Designing a minibinder against an actinomycete carbon-nitrogen hydrolase family protein

Target sequence: MSTPPADGPLPATPLRVAAVQSAARPLRTADNARAAAARAADAAHRGARLVVLPELHLSAYDLPGLARGTASGRGTDDVAIRADASRQVTDPRLTPLAAVAVRQGVTVVVGAAVRHPDGRLTNSLLAVHPGGAVTVPYDKQHLWHDEEAALFTPGTRDAALTVDGWRLGLGVCYDMSFPEHARAAALAGAHALLYPAAFAAGTEHRAAVYLRARALENTVHTVFANPVEGPRDRPCAGTSAVYGPDGGTLSRAPAGRDTTILADLDPENLARVRGRLRMLAECRASTRPVPG

Starting binder, 89 residues: GDDYSDEDKEIIAENQALIDEALYHIIRGRAVFTNVKDPKKQQKAYKSYMKKADKVLEKLKKRPKFTDEQKELLQDAKEMAKELRDKHD

Folding the sequences together gives this model.
Amino acid sequence: MSTPPADGPLPATPLRVAAVQSAARPLRTADNARAAAARAADAAHRGARLVVLPELHLSAYDLPGLARGTASGRGTDDVAIRADASRQVTDPRLTPLAAVAVRQGVTVVVGAAVRHPDGRLTNSLLAVHPGGAVTVPYDKQHLWHDEEAALFTPGTRDAALTVDGWRLGLGVCYDMSFPEHARAAALAGAHALLYPAAFAAGTEHRAAVYLRARALENTVHTVFANPVEGPRDRPCAGTSAVYGPDGGTLSRAPAGRDTTILADLDPENLARVRGRLRMLAECRASTRPVPG
Amino acid sequence: GDDYSDEDKEIIAENQALIDEALYHIIRGRAVFTNVKDPKKQQKAYKSYMKKADKVLEKLKKRPKFTDEQKELLQDAKEMAKELRDKHD
């Protein structure tokens, strides 16, 4: 059966989401995880139940440094996070994040380079759960060309998380450029899509165009977590944002500023918008399957 | 600033490593109830992690010179361990 699964139920309660717009220190995995934990704790104190940090945040988006730091896998300090065959992570460097998740009842999504038991390296999202587990639910499917594609293996599976009844489709950066990615998540029942990213300074306008369109055409929320700073040859200037199911802006960060933005995802608004904009229902009712 | 002597910085760093280790074991012990299905294996693994955490917490009782932030983290660790024991012991 190749039909998309039916919609899940709409959430019963609002979800406060945070997108963290901060700098990561290249290749300083332990320091970045501790800094991310401090940001997640602050966001949780402000009521966030989901905290989203940028693509490859535990190492920064430093492809030459990642290539050196993940070569052979034999150094005393591996920049990558190792996952087991069940996609679980027990790396002690994640302890500060896990402690925040447990203490404050928050889910944290953060980008990392992940080494798998078969030796593959993936550009992945870690999920840090309120129960204390750390998992790898998603590997970036559409790798940026050149250095990123040479370093990482593309993921092959769509994925989602559920937080407080909200189904959150998972993506990373360049995945947003492919409307098929967002549509598949929406047809699988996503209420929001997460796109942690590392758009370089001067390129962020494309993310706004993509994610407003992805939100509107699929009647979902989109979350853009983009960092500031980064390696000297490829700095980022943020403009993190949350867009609503009608394509409107729920929250937006200024360029260049270290900050965390918050947005409330409202199930009543989602229902109202989907009642007016029925593209998903019509797509599901169609006898002509979506290609792809 | 950097108001700590080099000797104090080393002690603070060592204390941070011990606090992190205690938290690690407590959190791993908590995660057992999500990751391990068999109730007997759950309890065995949980008790093993909590024993390791207790050993580190006993070392921490003997340490001097915690920063205010470290005192908060240590208190959090103790509270997390107590909550877990109240629920699963």

The site on the target is a largely nonpolar patch built from helical residues P92, T95, P96, A98, A99 and V102, loop residues Q88, T90 and G131, and strand residues G132 and A133. Two helical arginines, R34 and R103, add positive charge. The binder's first helix lies across the patch, while its third helix meets V102 and R103. Every structure and binding outcome here is computed, and none comes from a measurement.

Replacements are always in the binder. Each variant is compared with the baseline, the best design up to that point, beginning with the starting binder.

1. With R28Q/N35Q/L73Y, the binder is predicted to bind the target more readily. On the first helix, Q28 rests against target T90 as the arginine did, and the longer Q35 keeps the hydrogen bond to target Q88 while also reaching A133. On the third helix, Y73 lies against target R103, where leucine made no steady contact. Elsewhere, binder Y24 gains contact with T95 and binder M80 with R103, while binder E79 and E83 lose their salt bridges to R103. Added packing may outweigh the lost charge pairs, but no single replacement can be credited. All three enter the baseline.

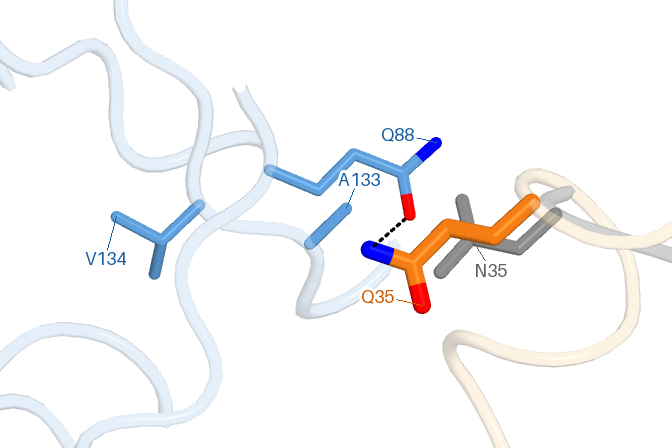
N35Q beside target Q88, A133 and V134, with the old side chain in gray, the new one in orange and target residues in blue. Each close-up shows one of several predicted models, with close polar atoms joined by dashes; the description keeps to bonds found in a majority of the models.

2. A31L is worth a look, because it improves predicted binding. Alanine at this first-helix position touches only target A133, whereas leucine covers G132 as well. Glycine and alanine leave room for a larger nonpolar partner, which probably explains the gain. Binder Q16 also picks up target R34, while binder Q28, R30 and Q35 lose packing against T90, G131 and Q88, respectively. L31 is carried forward.

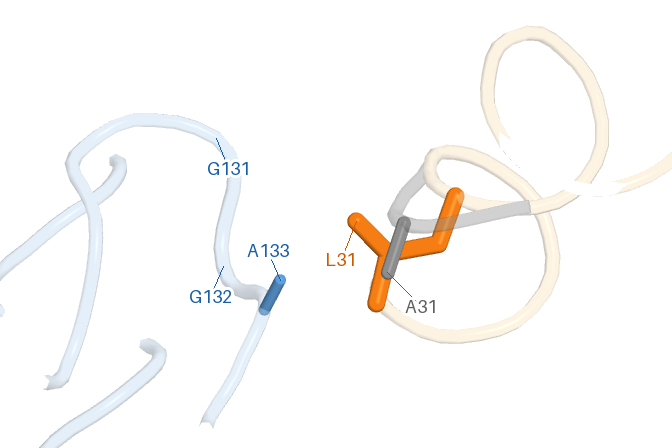
A31L with target G131, G132 and A133.

3. Benchmarked against the baseline, the I27V variant ranks far lower for predicted binding. I27 sits mid-interface on the first helix, against target A98, A99 and G132. Valine is only one carbon smaller, yet the complex can no longer be modelled with confidence. The small target residues probably need isoleucine's full reach to pack tightly, so I27 stays.

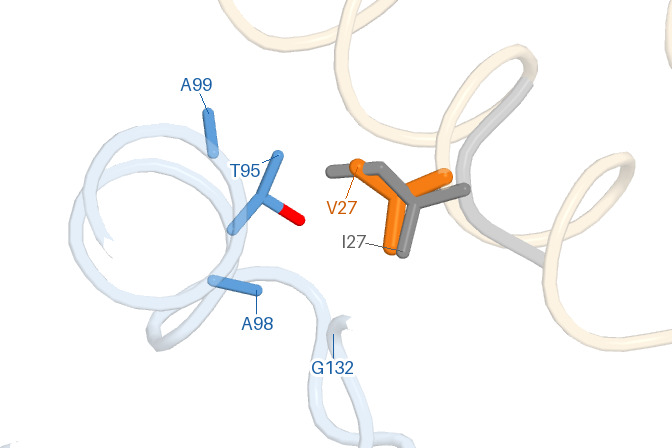
I27V with target T95, A98, A99 and G132.

4. Carrying E21A/D76Y, the binder is expected to bind more readily. Position 21, on the first helix, has no steady target contact before or after. On the third helix, D76 formed a salt bridge with target R103, and Y76 instead hydrogen-bonds to that residue's backbone while still packing against it. Binder E72 takes over the salt bridge, and binder M80 loses contact with V102 and R103. Holding the arginine by both charge and backbone is a plausible benefit, though E21A could contribute too, since alanine favors helices. Both replacements are kept.

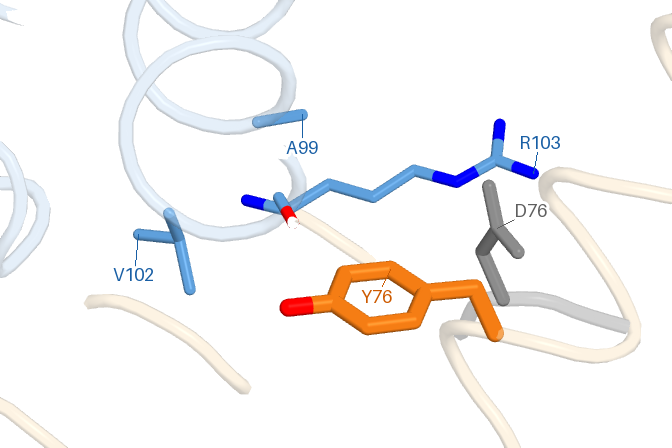
D76Y with target A99, V102 and R103.

5. D20E/E72D merits a look, as it improves modelled binding. Both replacements keep a negative charge and alter its reach. On the first helix, the longer E20 retains the salt bridge to target R34 and adds packing against P96. On the third, the shorter D72 still pairs with target R103. The proline contact is the visible difference, but the two effects cannot be separated. The pair joins the baseline.

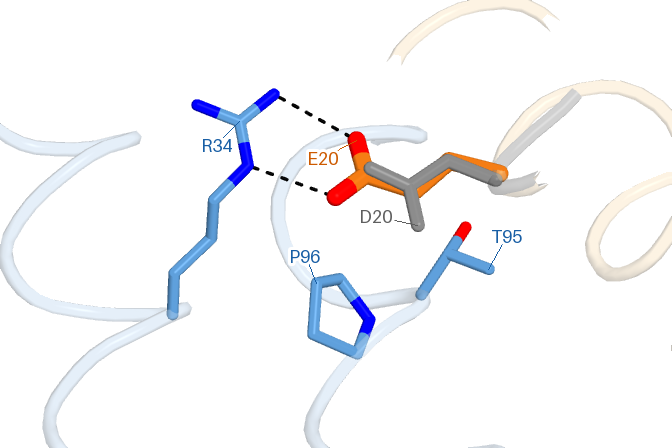
D20E with target R34, T95 and P96.

6. Set against the baseline, the R30A variant ranks about equally for predicted binding. In the baseline, R30 on the first helix leans on target V102 and hydrogen-bonds to the backbone of G131. Alanine loses both contacts, and binder Y76 loses its hydrogen bond to the R103 backbone. These interactions apparently add little on balance. With nothing gained, R30 remains.

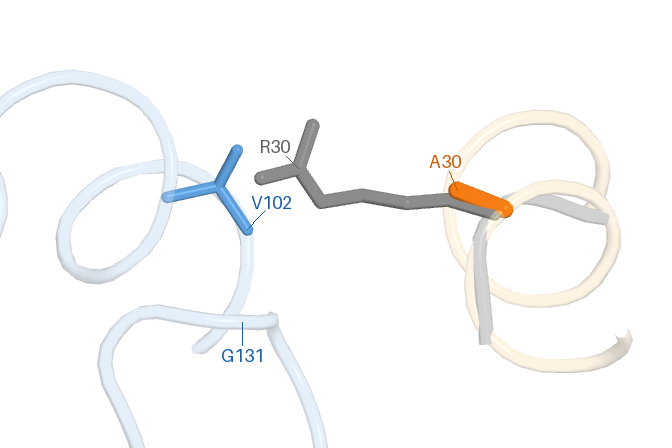
R30A with target V102 and G131.

7. With R30E, the binder is predicted to bind much as before. Glutamate likewise gives up target V102 and G131, and the Y76 hydrogen bond again disappears. Since both trimming and reversing the charge are tolerated, position 30 seems to carry little of the interface. The baseline is unchanged.

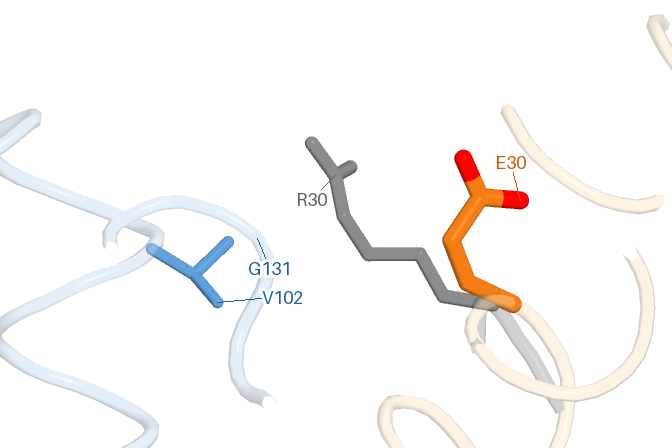
R30E with target V102 and G131.

8. K9E/L23F/L31Q is worth a look, because it severely impairs predicted binding. All three lie on the first helix. K9 has no steady target contact, L23 touches target A99, and L31 covers G132 and A133. The variant has no reliable placement on the target, so its contacts cannot be read. Phenylalanine may crowd A99, or polar glutamine may suit the nonpolar strand poorly, but neither effect is isolated. None of the three is kept.

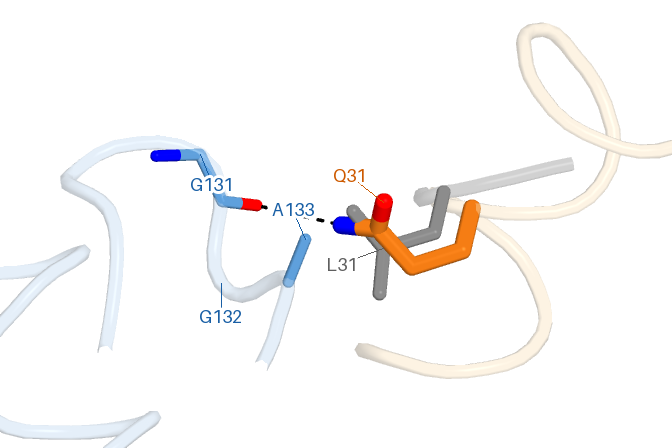
L31Q with target G131, G132 and A133.

9. Compared with the baseline, the Y24N variant ranks lower for predicted binding. From the first helix, Y24 hydrogen-bonds to the backbone of target T90 and lies against P92 and T95. Asparagine keeps only T95. Although it can form hydrogen bonds, it is probably too short to reach T90, and it has no ring to lay against the proline. Y24 stays.

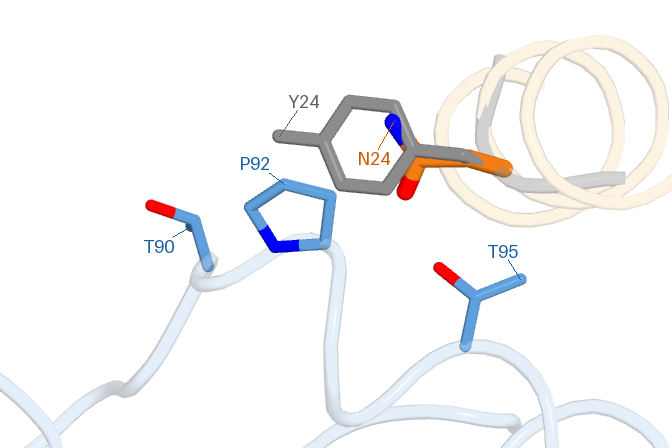
Y24N with target T90, P92 and T95.

10. Given L31K, the binder is expected to bind far less readily. Lysine touches target G132 and A133 just as leucine does, so the contacts alone do not explain the drop. A likely cost is placing a charge against a nonpolar surface with no acidic partner. L31 is retained.

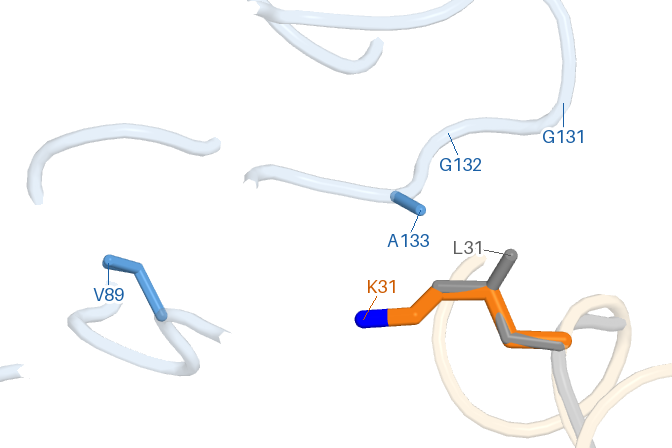
L31K with target V89, G131, G132 and A133.

11. Q16T/E20K/Y24F merits a look, as it sharply weakens modelled binding. In the baseline's first helix, Q16 only grazes target R34, E20 pairs with R34 and touches P96, and Y24 spans T90, P92 and T95. No dependable complex emerges for the variant. Lysine would set a positive charge near R34, and phenylalanine lacks the hydroxyl for bonding to T90. Either could matter, and the set is dropped without the cause being resolved.

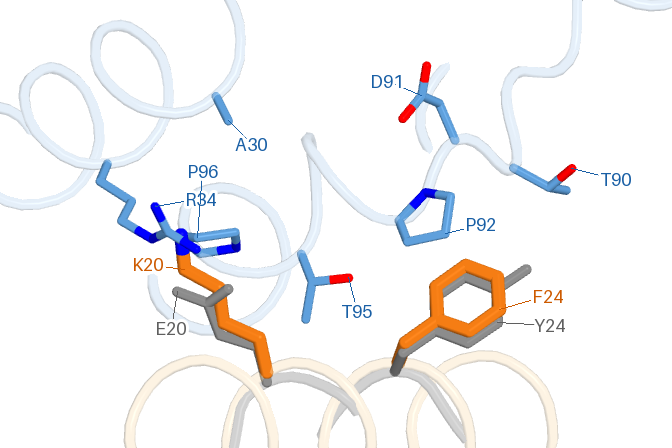
E20K and Y24F, with the variant laid onto the earlier design's pose, beside target A30, R34, T90, D91, P92, T95 and P96.

12. Benchmarked against the baseline, the Y24A variant ranks far lower for predicted binding. Like asparagine, alanine keeps target T95 but loses P92 and the hydrogen bond to T90. Its steeper fall may reflect a still smaller side chain leaving more of the surface uncovered. The baseline keeps Y24.

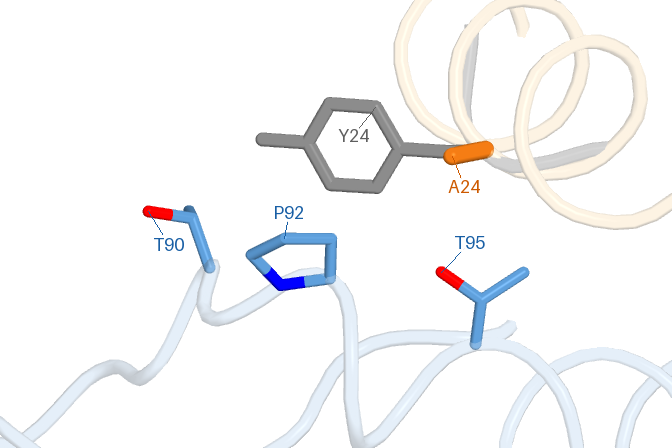
Y24A with target T90, P92 and T95.

13. With Q35N, the binder is predicted to bind about as well as before. Restoring the original asparagine on the first helix removes the hydrogen bond to target Q88 and leaves no steady contact. That bond appears dispensable, perhaps because water can serve both amides equally well. Q35 remains.

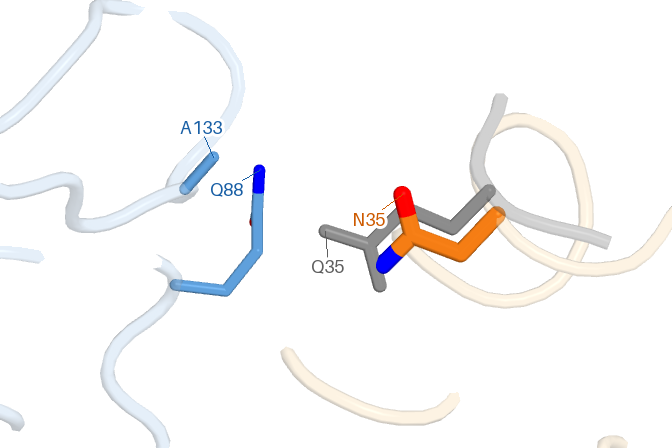
Q35N with target Q88 and A133.

14. E20A is worth a look, because it greatly impairs predicted binding. Alanine loses the salt bridge to target R34 and the packing on P96, and merely brushes T95. Aspartate served here in earlier baselines without touching P96, which suggests that the charge pair is the main loss. E20 stays.

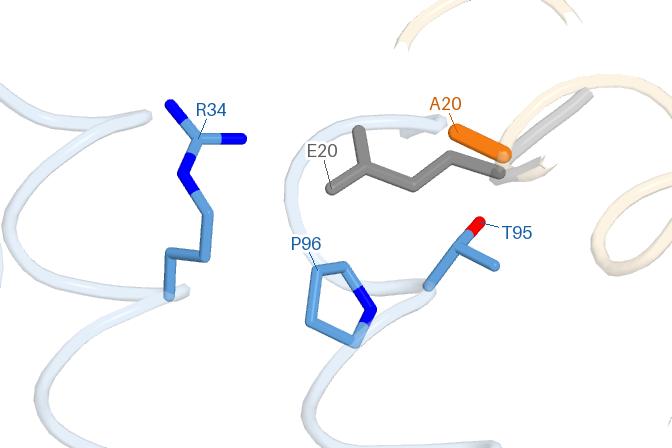
E20A with target R34, T95 and P96.

The best design overall is variant 5, which carries D20E/E21A/R28Q/A31L/N35Q/E72D/L73Y/D76Y relative to the start. It ranks far above the starting binder for predicted binding, and its interface is modelled with confidence.

Final sequence: GDDYSDEDKEIIAENQALIEAALYHIIQGRLVFTQVKDPKKQQKAYKSYMKKADKVLEKLKKRPKFTDEQKDYLQYAKEMAKELRDKHD

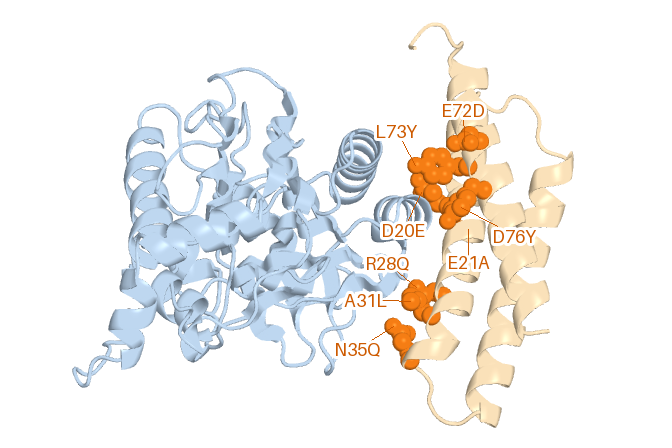
The whole final complex, with the target in pale blue, the binder in pale orange and side chains that differ from the start as orange spheres.

For this target, the predictions favor an interface carried by four positions on the binder's first helix. Position 20 needs an acid to pair with target R34, with glutamate also reaching P96. Position 24 does best with tyrosine, which spans P92 and T95 and bonds to the T90 backbone. Isoleucine at 27 and leucine at 31 supply nonpolar bulk over target A98, A99, G132 and A133.

The best model also places binder L23 on target A99, M80 on V102, and D72 and Y76 around R103, though none of these is tested alone. Positions 30 and 35 tolerate the replacements tried. The predictions argue against removing the acid at 20, shrinking the side chain at 24 or 27, or putting a positive charge at 31.